Side-chain chemistry at a nanobody interface with an aryl-sulfate sulfotransferase

A surface that mixes nonpolar and charged groups poses a double problem: a binder must cover the hydrocarbon closely while leaving each charge access to water or a polar partner. The largely helical site considered here, on an aryl-sulfate sulfotransferase from Alphaproteobacteria (possibly one domain of the protein), was of this kind. All structures and outcomes below were computed, and remain plausible predictions without experimental verification.

Target sequence: MLKKRSFTIQGHRTSVALEPEFWAAFDEAVAHDRITPTGWITQLDEARSTPLASAIRVELLRRAGLKLKQVQPDQ

Starting nanobody sequence: EVQLVESGGGLVQPGRSLTLSCAASGFTIEHLFMGWYRQAPGKQRELVAAILSSETYYADSVKGRFTISRDNAKNSIYLQMNSLRPEDTALYYCAAKNVRSGGGYWGQGTQVTVSS

Predicted structure:
């Protein structure tokens, strides 16, 4: 189920709908980077060549994958 | 017991295809980050492909050649590897992210060797 959050991006109000698991990854990424949620979205919006929600999902996937590589439990 | 088991690796000639499988037990993968990683001798482990919900990600080196997929009924993910090259030679791992801890569950790996 998609959940919506709204952001003001360079003067424009934008709604983003993502799955709860992506919002969890988003909150983690924002905390890690120590910037505002809107700042995080704005940086990505400026760099993207695809629809915003898709670009966000892909970047969050990339970050989750890279982070997972660094942390590995013992057997 | 939580377990990820990879299979489908082997020795193949360049230009051929392989399908890797990863079966999960002890937990449900449907809403989790799942990824395929690989590690070649002397190199660091790298992310190859990932899936979360309906979204996928691919490393640039495999885009257009590899496809990740998930079958929730079989609690498994797959990696279809087409147009294999010698540089794809590596031990391939399946991994799942633990949402609460940020850590991961890892399989033991399946070897893929691409050689003429």
């Amino acid at each position: 189920m998609l959940k919506k959050r709204s952001f003001t991006i360079q003067g424009h109000r934008t709604s983003v709908a993502l799955e709860p698991e992506f919002w969890a990854a988003f909150d983690e990424a924002v905390a890690h980077d120590r910037i505002t949620p809107t700042g995080w979205i704005t940086q990505l919006d400026e760099a993207r060549s695809t629809p915003l929600a898709s670009a966000i999902r892909v970047e969050l996937l990339r970050r989750a994958g890279l982070k997972l590589k660094q942390v590995q439990p013992d057997q | 017991e939580v377990q990820l088991v990879e299979s489908g690796g082997g020795l193949v000639q360049p230009g051929r295809s392989l399908t890797l499988s990863c079966a999960a037990s002890g937990f449900t993968i449907e809403h989790l980050f799942m990824g395929w990683y690989r590690q070649a001798p002397g190199k660091q482990r790298e992310l190859v492909a990932a899936i979360l919900s309906s979204e996928t990600y691919y490393a640039d080196s495999v885009k257009g050649r590899f496809t990740i997929s998930r079958d929730n009924a079989k609690n498994s993910i797959y990696l279809q590897m087409n147009s294999l090259r010698p540089e794809d030679t590596a031990l391939y791992y399946c991994a799942a992210k633990n949402v609460r801890s940020g850590g991961g569950y890892w399989g033991q790996g399946t070897q893929v060797t691409v050689s003429s």

Residues were numbered sequentially along each chain. In the starting model, the target helix running through L61, A64, G65 and L68 was covered by binder residues F33 in CDR1, A50, E55 and Y57 in CDR2, K97 in CDR3, and Y37, L47 and W106 in the framework. Binder H31, L52 and S53 met a neighboring patch formed by target E19, E21 and F22. Each candidate was compared with the reference, meaning the best design up to that point, initially the starting nanobody.

The first candidate carried L52K, replacing a CDR2 leucine that rested against target E21 and F22. The substitution was strongly disfavored by the calculation, and no reliable pose emerged. Although lysine could in principle pair with the glutamate, placing a charge beside the phenylalanine ring may have cost more in lost hydration than such pairing could repay.

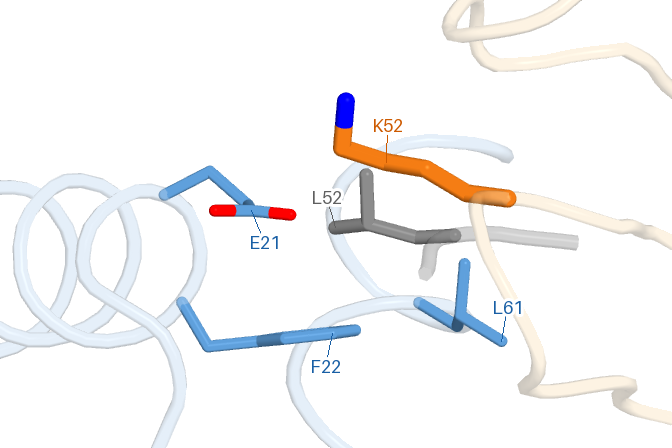
Binder substitution L52K, with the old side chain in gray, the new one in orange, and target E21, F22 and L61 in blue. In every panel, a dashed line is a polar contact in that particular model; the text follows the consensus of the predictions, so the two can differ.

In the binder's adjacent position, S53K replaced a serine that touched target E19 and hydrogen-bonded to it. This candidate was predicted to bind better and became the reference. The lysine gave up the hydrogen bond but lay along target E19, E21 and F22, forming a salt bridge with E21. Its length probably suited this acidic patch, with the methylene groups supplying packing and the terminal amine reaching a carboxylate.

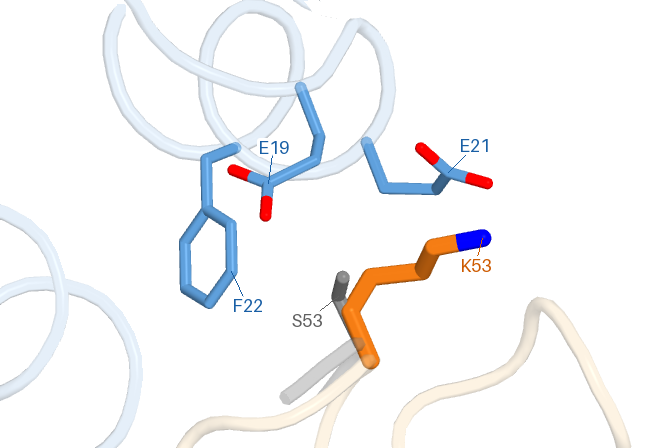
Binder substitution S53K beside target E19, E21 and F22.

With K53 retained, L52F put an aromatic ring in place of the binder leucine that contacted target E21 and F22. The predicted effect was large and negative. The nanobody could not be placed with confidence, so there were no new contacts to interpret, but a rigid ring may have been too bulky for the space that leucine occupied.

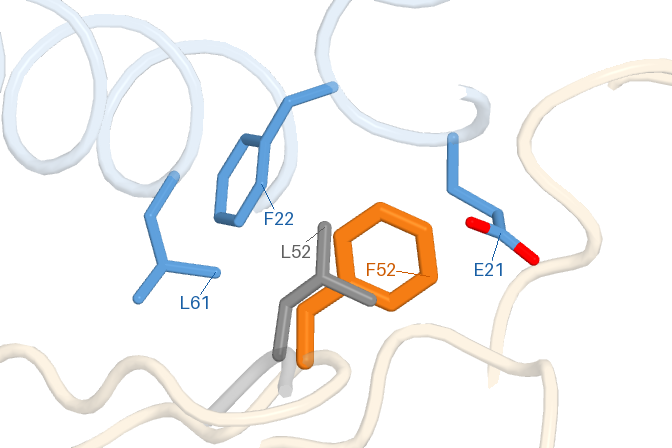
Binder substitution L52F with target E21, F22 and L61.

K97H altered the binder's CDR3, where lysine formed a salt bridge with target E28 and leaned on L68. It was computed to be highly unfavorable and yielded no dependable binding geometry. Histidine is shorter, less flexible and mostly uncharged at neutral pH, so it plausibly reproduced neither the reach nor the charge of lysine.

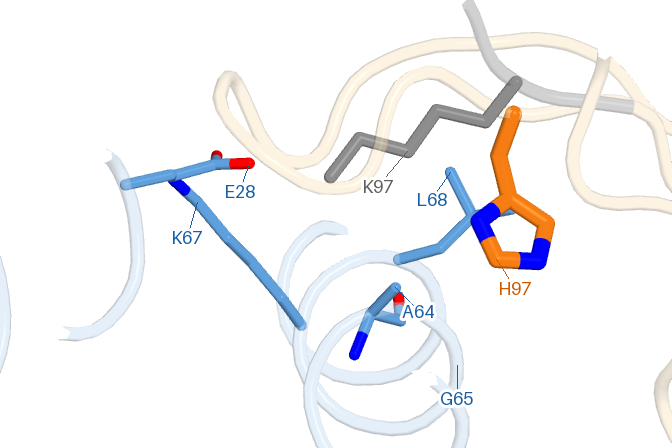
Binder substitution K97H, laid onto the earlier design's pose, near target E28, A64, G65, K67 and L68.

The next candidate combined Y57F and K97F. Binder Y57 had lain against target L61 and R62, while K97 had engaged target E28 and L68. The pair was predicted to bind much worse. The nanobody adopted a different pose, in which F57 met target F22, R57 and L61, and F97 met target L61, A64 and L68. Removing a hydroxyl and a charge may have weakened the preference for the original orientation, although the responsibility of each substitution could not be separated.

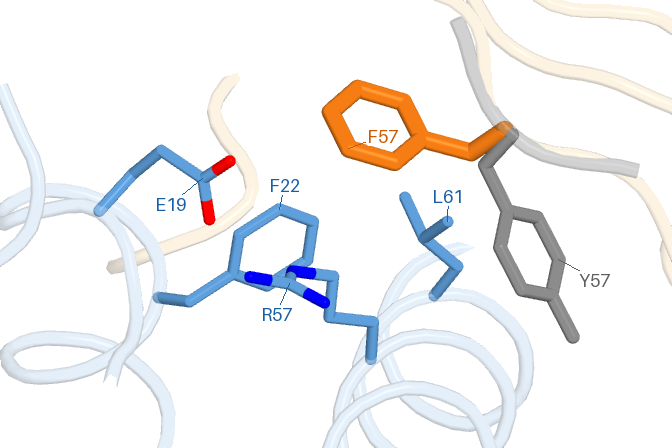
Binder substitution Y57F, with the old binder laid onto the new pose, beside target E19, F22, R57 and L61.

L52H offered target E21 and F22 an imidazole in place of the binder leucine they had touched. The calculation disfavored it heavily and gave no trustworthy pose. A flat, polar ring was presumably a poor substitute for an aliphatic side chain, in both shape and demand for hydrogen bonds.

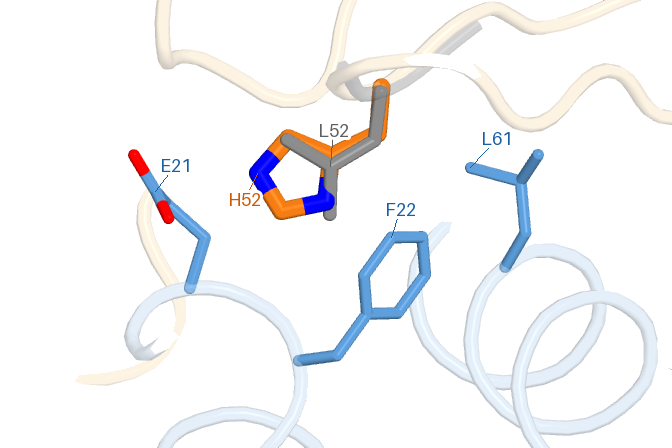
Binder substitution L52H, superposed on the earlier design's pose, with target E21, F22 and L61.

The same leucine, still against target E21 and F22 in the reference, was then exchanged in L52Y. This was expected to hurt binding severely, and the arrangement of the complex was again uncertain. Together with phenylalanine and histidine, tyrosine suggested that rings fitted poorly here whatever their polarity.

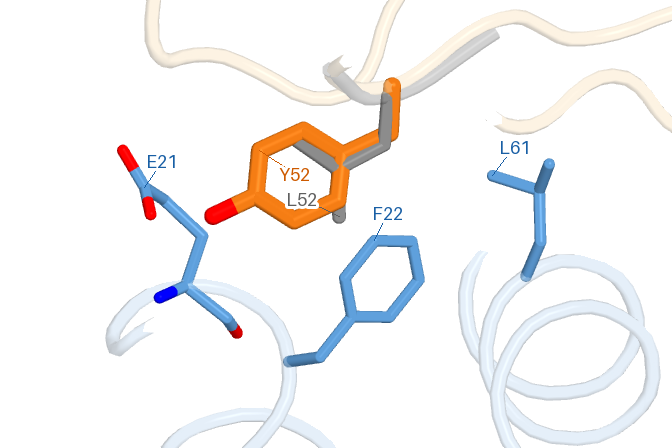
Binder substitution L52Y, placed on the earlier design's pose, with target E21, F22 and L61.

In CDR1, F33N replaced the binder ring that spanned target L61, A64, G65 and L68. The computed effect was strongly unfavorable, with no well-defined pose. Alanine and glycine leave a shallow depression between the leucines on this helix, which a phenyl ring can cover. A small, polar amide probably left much of that surface unfilled.

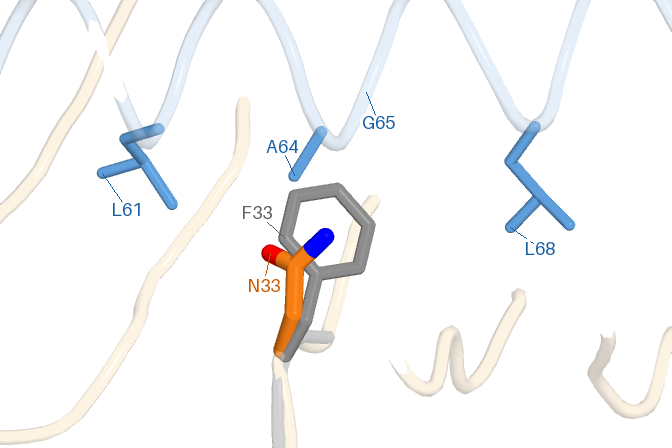
Binder substitution F33N, laid onto the earlier design's pose, facing target L61, A64, G65 and L68.

Y105T changed a binder CDR3 tyrosine that had no persistent contact with the target. Predicted binding was essentially unchanged, and the reference was kept. Threonine likewise made no lasting contact, consistent with a position that contributed little to the interface.

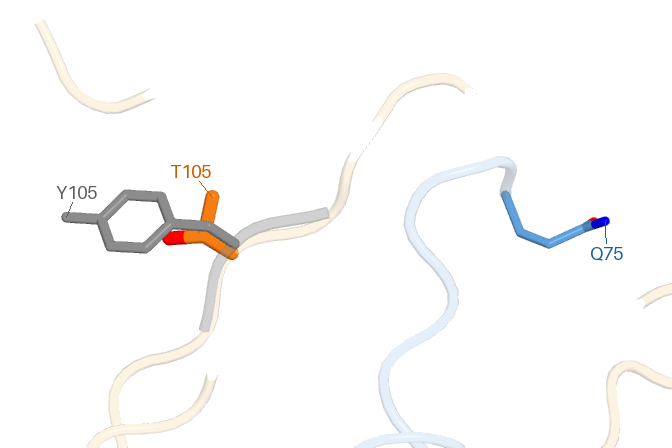
Binder substitution Y105T with target Q75.

F33P introduced proline where the binder's phenylalanine had covered target L61, A64, G65 and L68. The candidate was predicted to bind far worse. Proline reached only A64, leaving behind the contacts with the leucines and glycine. As with asparagine, lost nonpolar coverage was the likely cause, though proline may also have strained the local backbone.

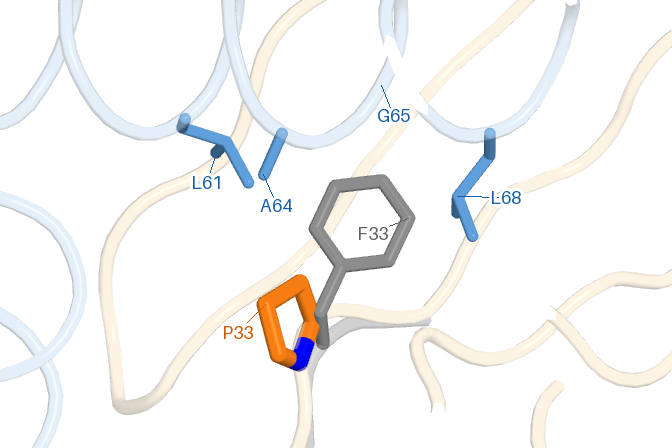
Binder substitution F33P opposite target L61, A64, G65 and L68.

V99M and G102K were introduced together in the binder's CDR3. The valine had touched target E21, whereas the glycine had no stable partner on the target. The calculation favored this candidate, and both substitutions joined K53 in the new reference. M99 kept the contact with E21 and extended to target A25 and A64, while K102 made no sustained contact. Elsewhere, binder L52 gained contact with target L61 and binder A50 lost it. The hydrogen bond from binder H31 to target E21 and the salt bridge from binder K97 to target E28 also disappeared, so neither appeared indispensable. Methionine bridging the two helical segments was a plausible source of the gain, but neither substitution was tested alone.

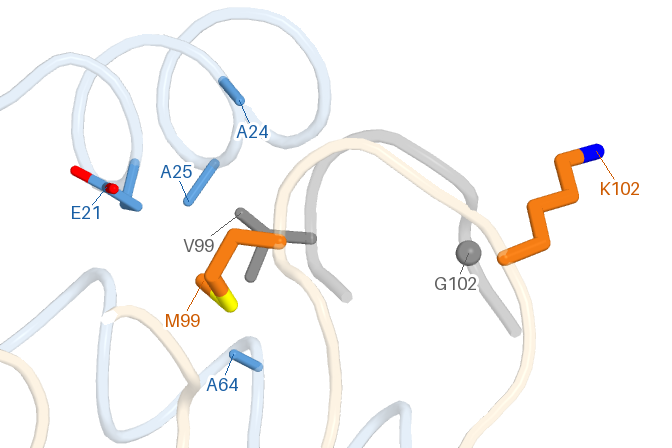
Binder substitutions V99M and G102K with target E21, A24, A25 and A64.

On this background, F33N was paired with I51L. Binder F33 had covered the target helix from L61 to L68, and I51 in CDR2 had only grazed target L61. The predicted effect was strongly negative, and no credible pose was obtained. Because F33N had been very unfavorable on its own, loss of the ring could account for the result, leaving the effect of I51L unknown.

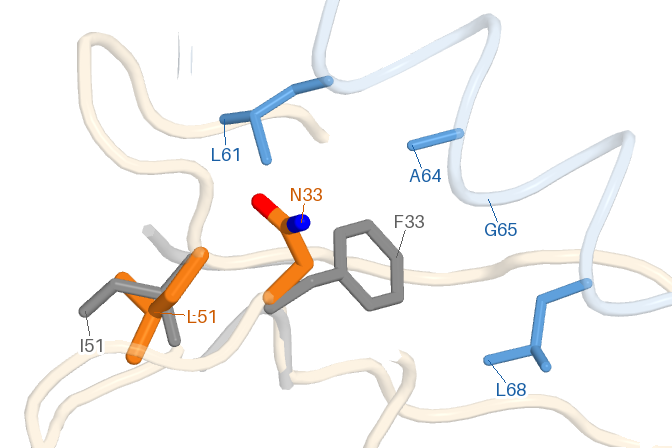
Binder substitutions F33N and I51L, laid onto the earlier design's pose, with target L61, A64, G65 and L68.

R100K preserved the charge of a binder CDR3 arginine that only brushed target P20, E21 and A24. It was computed to be roughly neutral and was not retained. The lysine settled against P20, but exchanging one flexible cation for another apparently made little difference to this surface.

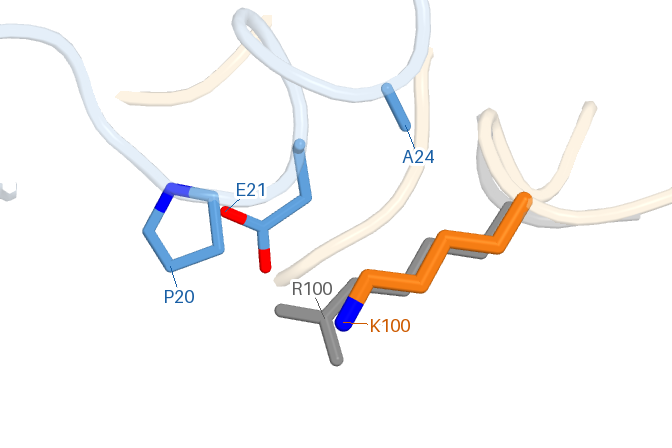
Binder substitution R100K near target P20, E21 and A24.

E55L removed a charge from the binder's CDR2, where glutamate lay against target R57, V58 and L61. The substitution was expected to hurt binding. Leucine kept those neighbors and added target F22, and contacts shifted elsewhere. Binder A50 reached target L61, binder M99 reached target F22, and binder K97 hydrogen-bonded to the backbone of target A64. Meanwhile, binder F33, L52 and K53 lost their contacts with target L68, E21 and E19, respectively. The glutamate may have complemented the positive charge of R57, although no salt bridge was modelled, or leucine may have disturbed the surrounding fit.

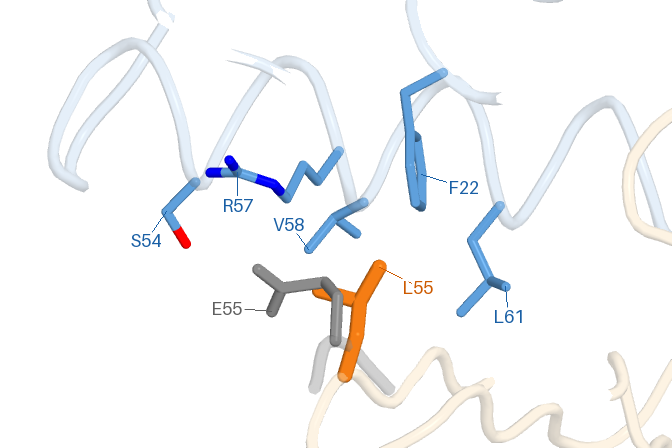
Binder substitution E55L among target F22, S54, R57, V58 and L61.

L52M replaced the binder leucine that by then touched target E21, F22 and L61. The calculation showed no clear preference, so leucine stayed. Methionine contacted the same residues, and binder R45 in the framework came against target K69. A flexible, nonpolar chain of similar volume could apparently take the place of leucine where a charge or a ring could not.

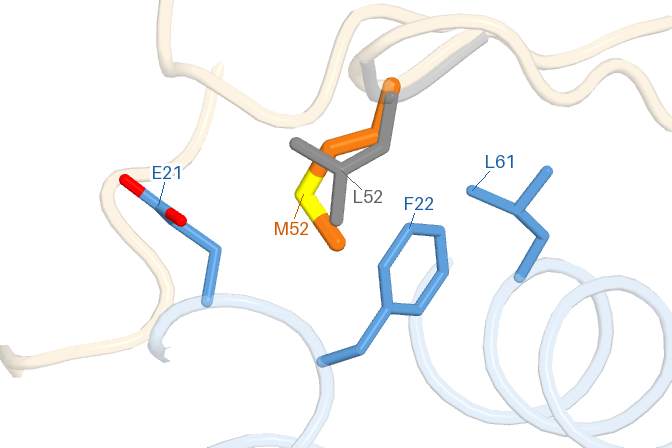
Binder substitution L52M with target E21, F22 and L61.

At the base of the binder's CDR3, A95M enlarged an alanine that was in marginal contact with target L68. Predicted binding remained about the same, and the substitution was not carried forward. The methionine found no steady partner on the target. Binder K97 gained packing and a hydrogen bond at target A64, the latter to its backbone, while binder F33 lost target L68 and binder Y37 and W106 lost target K69. These shifts may have roughly cancelled.

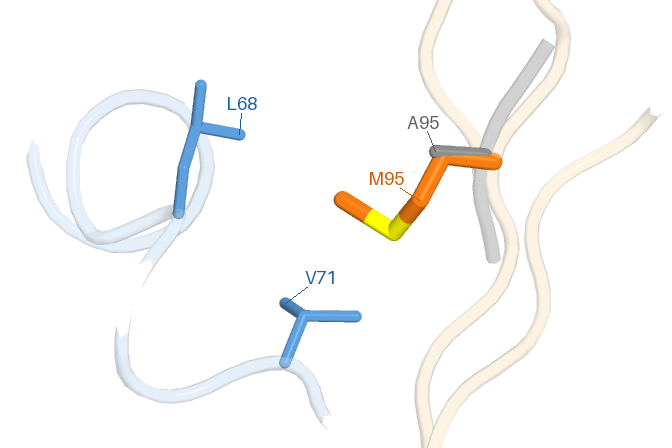
Binder substitution A95M with target L68 and V71.

R100H placed an imidazole where the binder's arginine lightly touched target P20, E21 and A24. Its computed effect was negligible, leaving the reference as it was. Histidine rested on A24, binder H31 regained its hydrogen bond to target E21, and binder M99 added target F22 and L60. Against this, binder F33 parted from target L68, and binder L52 from target E21 and L61. The contacts seemed to have been redistributed without net benefit.

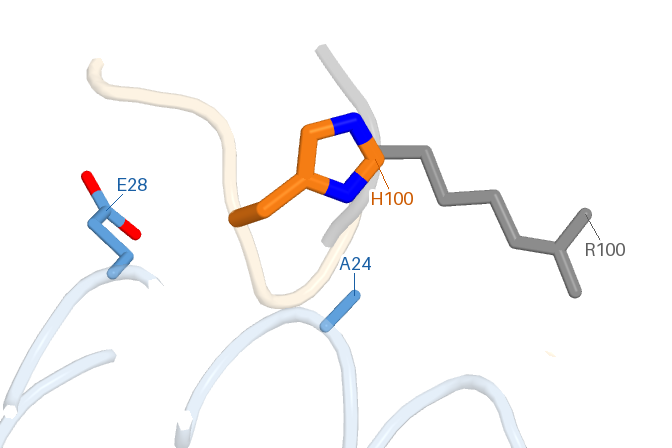
Binder substitution R100H, with the old binder laid onto the new pose, near target A24 and E28.

R100F exchanged the same arginine, with its glancing approach to target P20, E21 and A24, for phenylalanine. The predicted effect was positive, and this candidate became the reference. The ring packed against P20, E21 and A24 together, whereas lysine and histidine had each settled on only part of that patch. The proline ring, the glutamate's methylene groups and the alanine methyl probably formed a surface better matched by a broad, nonpolar side chain.

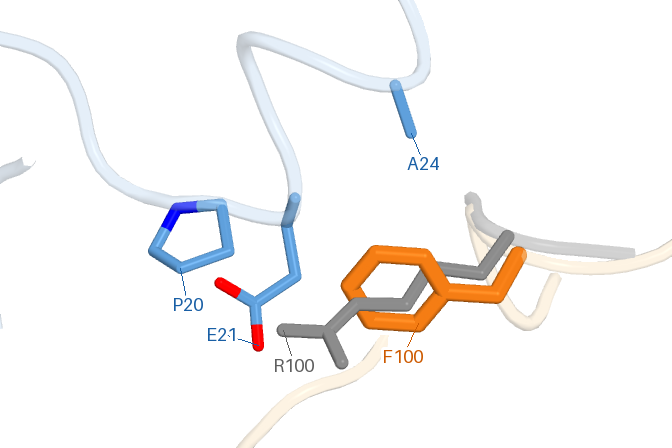
Binder substitution R100F beside target P20, E21 and A24.

L52F was then examined alongside the altered CDR3, replacing the binder leucine in contact with target E21, F22 and L61. It was disfavored by a wide margin in the calculation. Phenylalanine retained E21 and F22 but lost L61. The adjacent binder K53 no longer packed against target E21 or F22, and binder F33 lost target L68. New contacts from binder Y37, K97 and M99 to target L68, A64 and F22, respectively, evidently did not compensate. The ring appeared to crowd its neighbor, supporting the inference that shape mattered at position 52.

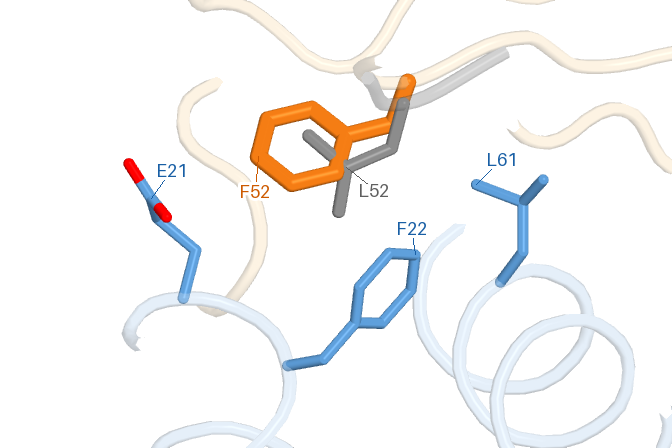
Binder substitution L52F shown with target E21, F22 and L61.

The best design overall was therefore the one carrying S53K, V99M, G102K and R100F. It was predicted to bind far better than the starting nanobody, and its interface was modelled with confidence.

Final nanobody sequence: EVQLVESGGGLVQPGRSLTLSCAASGFTIEHLFMGWYRQAPGKQRELVAAILKSETYYADSVKGRFTISRDNAKNSIYLQMNSLRPEDTALYYCAAKNMFSKGGYWGQGTQVTVSS

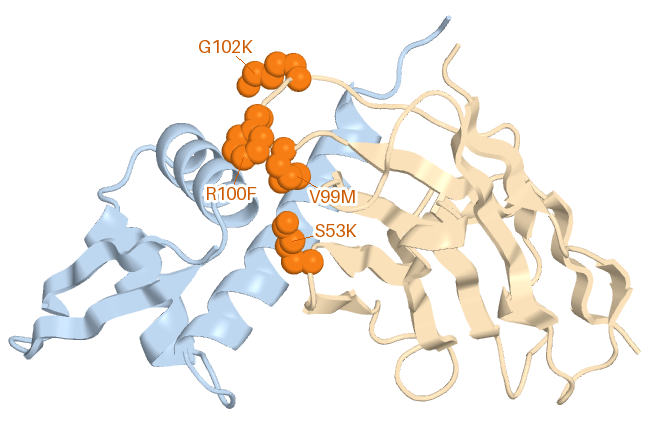
The whole final complex, with the target in pale blue, the binder in pale orange, and side chains that differ from the start as orange spheres.

Taken together, the predictions favored a binder that covered the target helix from L61 to L68 with a large nonpolar side chain, phenylalanine, at position 33, and met target E21, F22 and L61 with leucine or methionine at position 52. Around the target's acidic patch, they favored lysine at binder position 53 to pair with E21, and phenylalanine at position 100 to cover P20 and A24. Methionine at position 99 reached target A25 and A64, though it was favored only as part of a pair with G102K. Binder Y57 and framework residues Y37, R45, L47 and W106 completed the interface, but their individual requirements were not established.

The predictions also favored keeping binder E55, beside target R57, and binder K97, even though the latter's salt bridge did not persist. They argued against rings or a positive charge at position 52, asparagine or proline at 33, leucine at 55 and histidine at 97. The substitutions tried at positions 95 and 105, which scarcely engaged the target, brought no predicted gain.